Nanobody edits against a Macrococcus DUF1033 family protein

The starting design is a 112-residue nanobody that sits across an aromatic loop patch and neighboring acidic residues of its target, a DUF1033 family protein from Macrococcus. All structures and effects on binding here are a computer model's presumably reasonable guesses, not measurements.

Target sequence: MFQIKIMRADYEGWWLFEDWQEKVVLTKTFETRAEFMAGYQKQLIDLRQQYPNEVIGKYNIHAFYKNCELEFCEECDEDVQIYHSVIPLENGDVLQDGKLCKCIN

Starting design: EVQLVESGGGLVQAGGSLRLSCVASGIKLERYIMAWYRQPPGNERDWVATIYYGRITYADSVKGRFTVSRDNAKNTLYLQMNSLEPEDTATYYCWDDKHRIWGQGTLVTVSS

Predicted starting complex, target first:
């Protein structure tokens, strides 16, 4: 079983802090690796159309943001940057070694 | 101008402890995702730990032995290293995620 989880958080998703699953706003599930790879690529393409900024970090996880999408953090007493990150999973485990398939660009 | 300066490295016997410091200037480090990395001799830099406000995460290899903390009044990040093993021998670097800068590094050598 493969999944894509979309996080909305004040940190890039590749850090996988203990609260990361509380920040998940969307989950997509796929039965086959082929369906998952197509859905993952489509998700990245869709986010690239919505967000001008894309960064790739640990485990080859992609995060997307707009400079003006900020939220007030009461603990911080300041506005913080919001990131949208695409987390790939296989059988409930985050794919942490960075490659889903060498054929994906 | 943002600068990170690590200190506290040295030679320590296996099983020993050491505390590293990273002093920041030009930023208030409390506002940013800060990390420790290490580079063993002849190898690439490996992630060690990350802190962001009340969130901390550790690499599996150091979990339970290393502790990250910070002192916001001193604008300083700490890495407390306990139960050191020879495999912990490396140059340790402080990382500021927003500005994508490294400190100069501080060498830790753990002898058997």
């Amino acid at each position: 079983m493969f999944q894509i989880k979309i996080m909305r958080a004040d940190y890039e998703g590749w850090w996988l802090f203990e609260d990361w699953q509380e920040k998940v706003v969307l989950t997509k599930t796929f039965e086959t690796r082929a369906e998952f790879m197509a859905g993952y690529q489509k998700q990245l393409i869709d986010l690239r159309q919505q967000y001008p900024n894309e960064v790739i970090g640990k485990y080859n996880i992609h995060a997307f943001y707009k400079n003006c999408e900020l939220e007030f953090c009461e603990e911080c007493d300041e506005d913080v940057q919001i990131y949208h990150s695409v987390i790939p999973l296989e059988n409930g485990d985050v794919l942490q070694d960075g490659k889903l398939c060498k054929c994906i660009n | 101008e943002v600068q990170l300066v690590e200190s506290g490295g040295g030679l320590v016997q296996a099983g020993g402890s050491l505390r590293l410091s990273c002093v920041a200037s030009g930023i208030k480090l409390e506002r940013y995702i800060m990390a420790w990395y290490r580079q063993p001799p002849g190898n690439e830099r490996d992630w060690v730990a990350t802190i962001y406000y009340g969130r901390i995460t550790y690499a599996d290899s150091v979990k339970g032995r290393f502790t990250v903390s910070r002192d916001n009044a001193k604008n300083t990040l700490y890495l407390q290293m306990n139960s050191l093993e020879p495999e912990d021998t490396a140059t340790y670097y402080c990382w500021d995620d927003k500005h994508r800068i490294w400190g100069q590094g501080t060498l830790v050598t753990v002898s058997s």

Numbering runs sequentially along each chain, not by an antibody scheme. Binder I33 in CDR1, framework W47, and T50, Y52, R55 and T57 in CDR2 together cover the target's aromatic Y11, W15 and F17. At the edges, binder Y53 rests on target C76, and binder D97 in CDR3 lies near target E12. Each variant edits the template, meaning the best binder so far.

1. Q: Binder R31 grazes target E78, while binder D97 touches target W15 near the like-charged E12. Is the R31E+D97M variant going to bind the target worse? A: Yes, it is predicted to bind much worse. No reliable pose emerges, so contacts cannot explain the loss, though a glutamate near target E78 may be repelled.

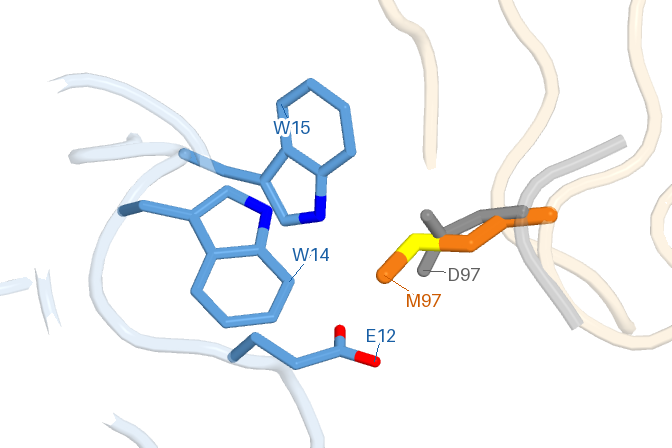
D97M beside target E12, W14 and W15, with the old side chain gray, the new one orange and target residues blue. Here and below, any dashes link polar atoms that lie close in one sampled model; the text counts only contacts that most of the models share.

2. Q: Binder T50 touches target W15 and F17. Binder R55 lies against target Y11 and F17 and forms a salt bridge with D19, near the positive K23. Does T50V+R55K reduce binding? A: No, predicted binding holds, and the template stays. Valine keeps threonine's contacts and lysine keeps the bridge, though it leaves target Y11 and binder T57 leaves target F17. Similar shape and charge probably make these edits tolerable.

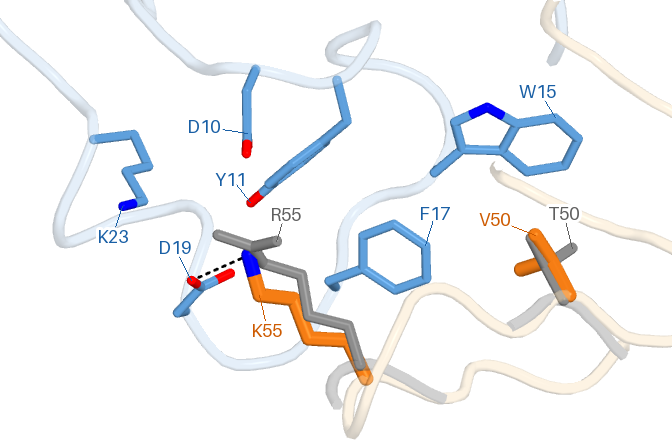
T50V+R55K among target Y11, W15, F17, D19 and K23.

3. Q: Binder Y52 hydrogen-bonds to target D10 and, like binder R55, leans on target Y11 and F17. Is this a worse binder after Y52S+R55H than the template is? A: Yes, it is expected to bind worse. Its placement is too uncertain to read, but losing an aromatic ring and a dependable positive charge could both matter.

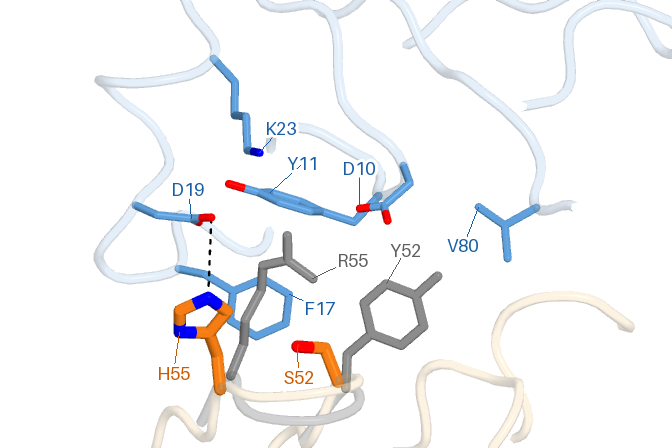
Y52S+R55H with target D10, Y11, F17 and D19.

4. Q: Binder R31 brushes target E78, and binder R55 pairs with target D19. Is the R31Q+R55N variant going to bind worse? A: Yes, much worse in the prediction. There is no trustworthy pose to inspect. Removing positive charges that face acidic residues is a plausible cause.

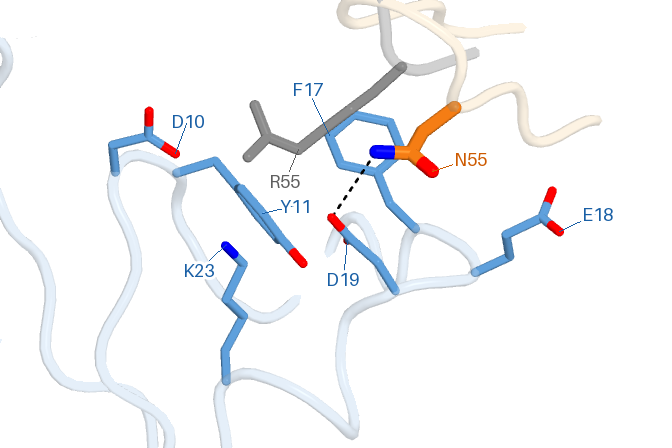
R55N near target Y11, F17, D19 and K23.

5. Q: Binder R31 only just reaches target E78, and binder I33 touches target Y11 and W15. Does R31K+I33V reduce binding? A: No, it increases predicted binding, and this variant becomes the template. Lysine forms a salt bridge with target E78, while the smaller valine retains only target W15. The new charge pair probably outweighs the lost contact, although neither edit is tested alone.

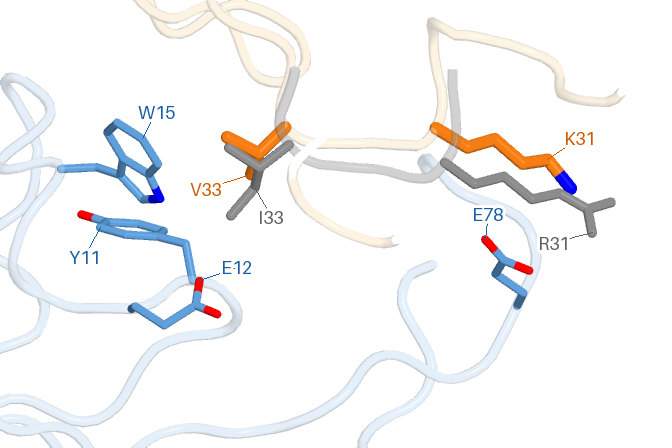
R31K+I33V with target Y11, E12, W15 and E78.

6. Q: Binder Y53 rests on target C76, and binder D97 sits near the negative target E12. Is this a worse binder after Y53H+D97N? A: No, it is predicted to bind much better, and both edits join the template. Asparagine hydrogen-bonds to target E12 and touches W15. Histidine meets target E75, and binder K31 now lies against target C76, hydrogen-bonding to its backbone. Exchanging repulsion for a hydrogen bond likely helps, and the smaller ring may make room for the lysine.

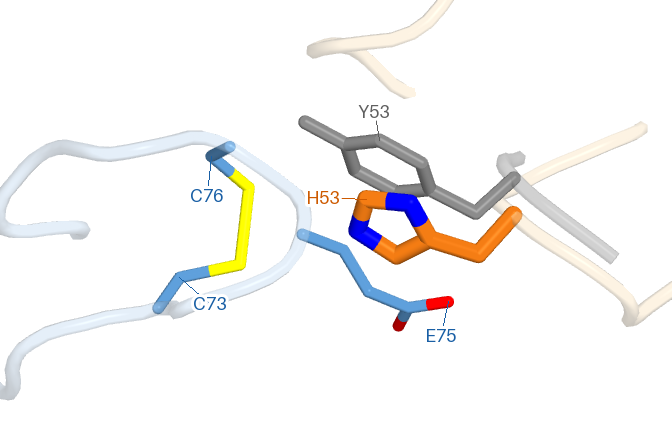
Y53H beside target C73, E75 and C76.

7. Q: Binder T50 contacts target W15 and F17, and binder R55 contacts target F17 and D19. Is the T50L+R55S variant going to bind worse? A: Yes, its computed binding is much worse. Leucine keeps the aromatic contacts, and serine replaces the salt bridge to target D19 with a hydrogen bond. New contacts appear, including a backbone hydrogen bond between binder I56 and target E18, but binder N97 loses its bond to target E12. Added bulk, lost charge or both may shift the fit.

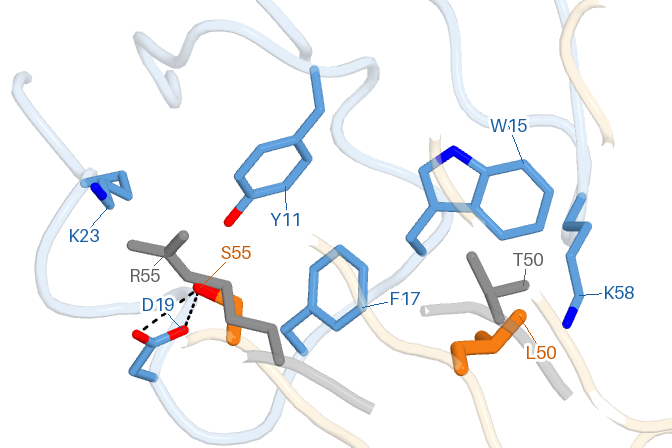
T50L+R55S among target W15, F17, D19 and K58.

8. Q: Binder E30 in CDR1 has no lasting target contact, and binder V33 touches only target W15. Does E30Y+V33L reduce binding? A: No, modelled binding increases, making this the template. Leucine spans target Y11, W15 and F17, while tyrosine skims target E75. Binder Y32 settles against target E78, and binder A35 takes over from W47 against target W15. Fuller coverage of the aromatic patch is a likely reason, though removing a negative charge may also help.

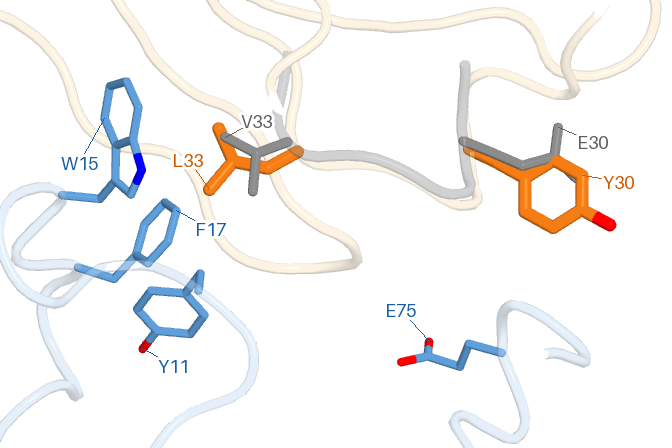
E30Y+V33L with target Y11, W15, F17 and E75.

9. Q: Binder Y32 touches and hydrogen-bonds to target E78, and binder L33 covers the aromatic patch. Is this a worse binder after Y32G+L33I than the template is? A: Yes, it is predicted to bind worse. Isoleucine reaches the same aromatics, but glycine makes no stable contact, and binder K98 pairs with target E78 instead. Lost tyrosine contacts, a looser loop or isoleucine's different branching could be responsible.

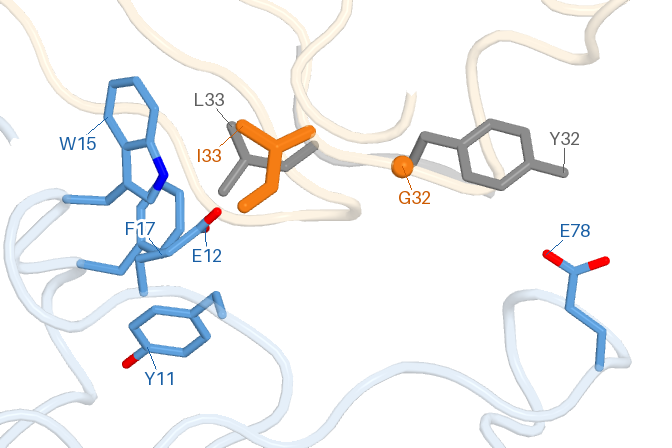
Y32G+L33I with target Y11, W15, F17 and E78.

10. Q: Binder Y30 skims target E75, and binder L33 touches target Y11, W15 and F17. Is the Y30F+L33I variant going to bind worse? A: Yes, weaker binding is expected. Phenylalanine sits much as tyrosine does, but isoleucine misses target F17, and binder W47 replaces A35 against target W15. Both variants that restore isoleucine fall behind, suggesting that leucine's shape fits better.

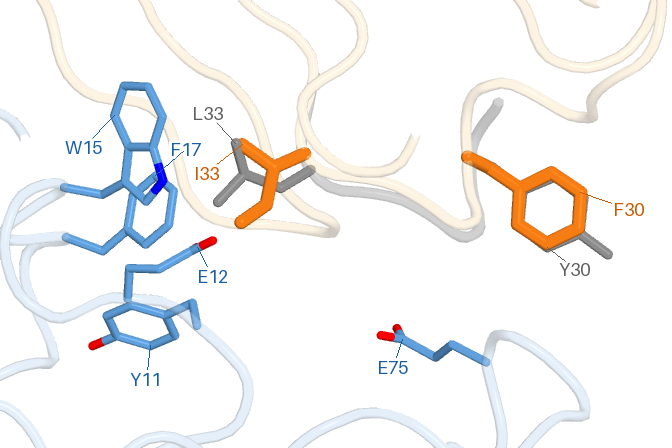
Y30F+L33I with target Y11, W15, F17 and E75.

11. Q: Binder Y30 lightly meets target E75, while binder R55 lies on target F17 and bridges to D19. Does Y30F+R55K reduce binding? A: No, computed binding holds, and the template is unchanged. Phenylalanine still grazes target E75, and lysine keeps target F17 but loses the salt bridge. That bridge therefore seems dispensable, at least while a long, positive side chain remains.

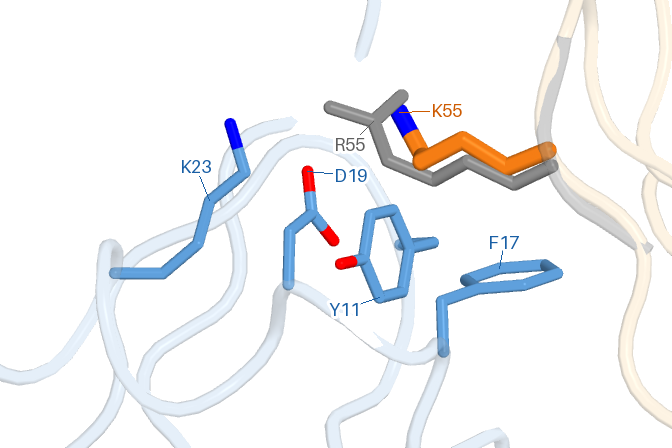
R55K beside target Y11, F17, D19 and K23.

12. Q: Binder K31 bonds to target E78 and the C76 backbone, and binder N97 bonds to target E12 and touches W15. Is this a worse binder after K31R+N97D? A: Yes, it is modelled as binding much worse. Arginine holds target C76 but loses the salt bridge, while aspartate gives up asparagine's contacts and puts a negative charge beside target E12. Both reversions probably cost something.

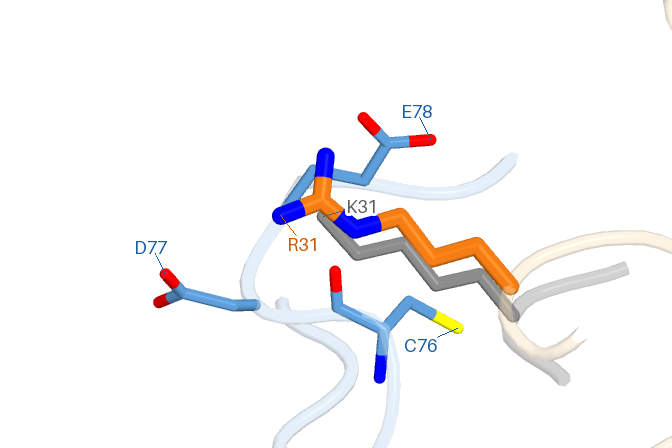
K31R beside target C76, D77 and E78.

13. Q: Binder T57 touches target F17, and binder N97 engages target E12 and W15. Is the T57I+N97L variant going to bind worse? A: Yes, much worse by prediction. Isoleucine keeps target F17, but the new leucine leaves W15 and presses against E12 with no hydrogen bond to offer. Binder L33 also loses target Y11. Covering a carboxylate with a nonpolar group is a likely penalty.

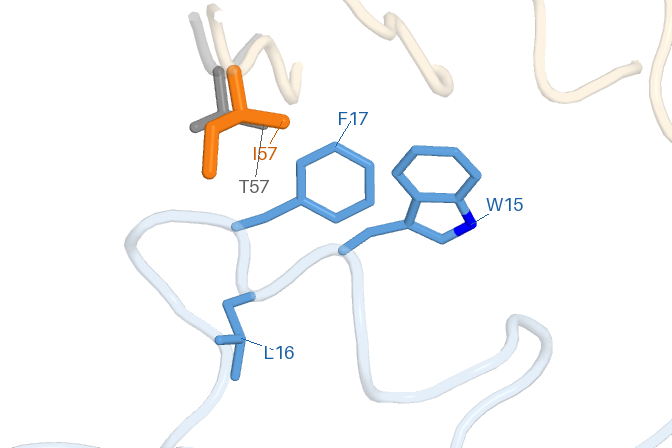
T57I beside target W15, L16 and F17.

14. Q: Binder Y32 hydrogen-bonds to target E78, and binder H53 rests on target E75. Does Y32K+H53Y reduce binding? A: Yes, it greatly reduces predicted binding. The new lysine forms a salt bridge with target E78 and tyrosine still meets E75, but binder K31 loses its bond to the target C76 backbone. That bond first appears in the variant that introduces H53, so the larger ring may obstruct it. An extra salt bridge evidently guarantees no gain.

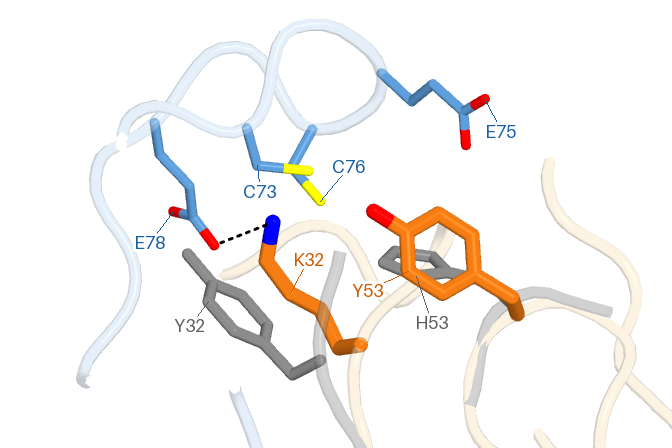
Y32K+H53Y with target C73, E75, C76 and E78.

15. Q: Binder Y30 brushes target E75, and binder T57 leans on target F17. Is this a worse binder after Y30R+T57V than the template is? A: No, it is expected to bind about the same, so the template stays. Arginine finds no consistent partner, and valine keeps target F17. Position 30 appears permissive, and threonine's shape at 57 may matter more than its hydroxyl.

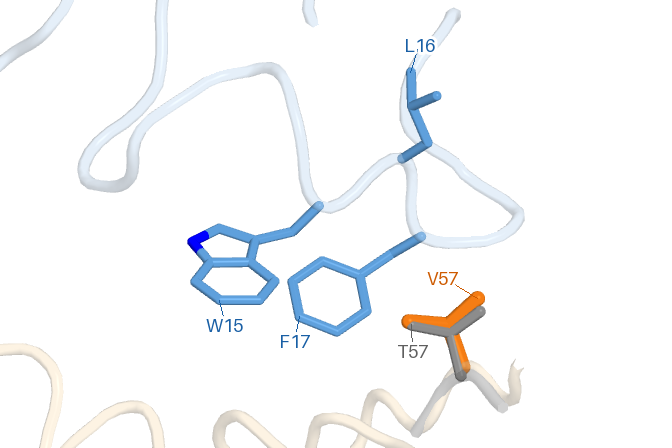
T57V beside target W15, L16 and F17.

16. Q: Binder A35 and N97 both touch target W15, and the asparagine hydrogen-bonds to target E12. Is the A35V+N97Y variant going to bind worse? A: Yes, modelled binding is weaker. Valine keeps target W15, and tyrosine still bonds to E12 but misses W15. Binder L33 loses target Y11 and F17, and binder R100 loses a salt bridge with target E12. The larger side chains may push their neighbors out of place.

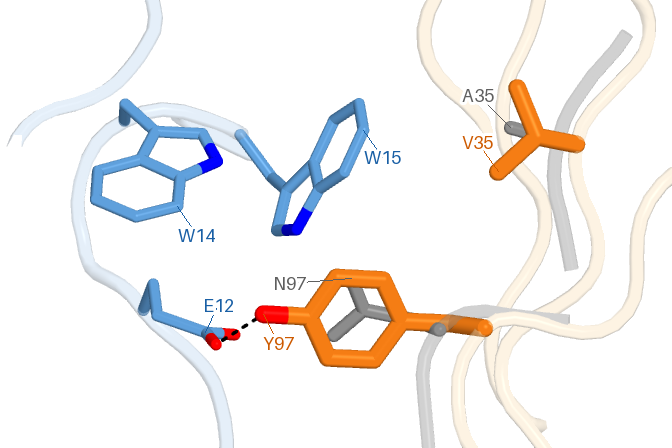
A35V+N97Y with target E12, W14 and W15.

17. Q: Binder L33 spans target Y11, W15 and F17, and binder T57 also touches that phenylalanine. Does L33K+T57N reduce binding? A: Yes, computed binding falls sharply. Lysine bridges to target E12 but leaves F17, and asparagine hydrogen-bonds to the target backbone at W15 and L16. Binder A35 and N97 both lose target W15. The new polar bonds probably cannot repay the cost of placing a charge among aromatic rings.

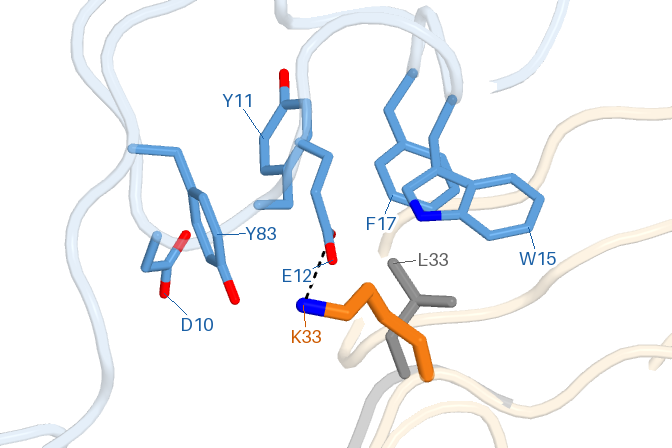
L33K among target Y11, E12, W15 and F17.

18. Q: Binder L33 covers the aromatic patch, and binder R55 touches target F17 and pairs with D19. Is this a worse binder after L33F+R55K? A: Yes, it is predicted to bind much worse. Phenylalanine reaches the same aromatics, but binder A35 and N97 leave target W15, and lysine loses target D19. Since variants 2 and 11 tolerate R55K, crowding by the new ring is the likelier cause.

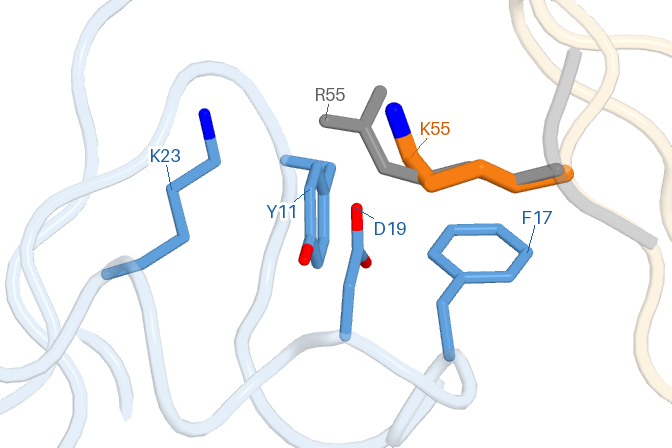
R55K with target Y11, F17, D19 and K23.

The best design overall is variant 8, which carries E30Y+R31K+I33L+Y53H+D97N relative to the start. It is predicted to bind much better than the starting design, and its interface is modelled with confidence.

Final design: EVQLVESGGGLVQAGGSLRLSCVASGIKLYKYLMAWYRQPPGNERDWVATIYHGRITYADSVKGRFTVSRDNAKNTLYLQMNSLEPEDTATYYCWDNKHRIWGQGTLVTVSS

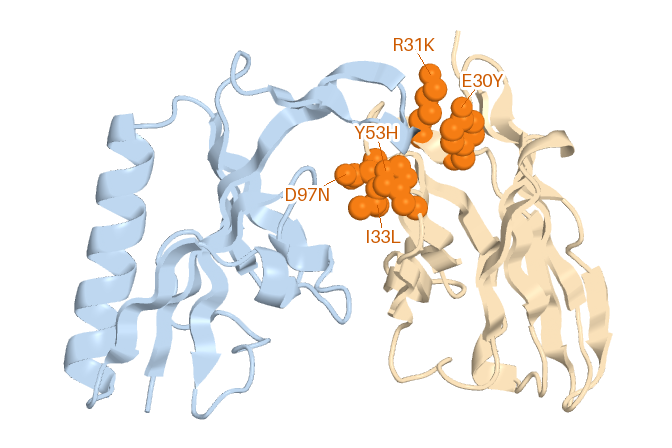
The final complex, with the target pale blue, the binder pale orange and side chains that differ from the start as orange spheres.

Because edits always come in pairs, what this target wants at any single position is an inference. At the center, the predictions favor closely fitted, largely nonpolar cover for target Y11, W15 and F17. The binder supplies it with leucine at 33, small alanine at 35, threonine or valine at 50 and 57, and tyrosine at 52, which also hydrogen-bonds to target D10.

Around that patch, they favor well-sized partners for acidic residues: binder K31 and Y32 for target E78, binder H53 against target E75, binder N97 and R100 for target E12, and arginine or lysine at 55 near target D19. Binder position 30 accepts aromatic or positive side chains.

In the binder, the predictions argue against negative charge at 31 or 97, nonpolar or bulky residues at 97, a charge or a ring at 33, tyrosine at 53, and shorter, neutral residues at 55. New contacts appear to help only when the existing fit survives them.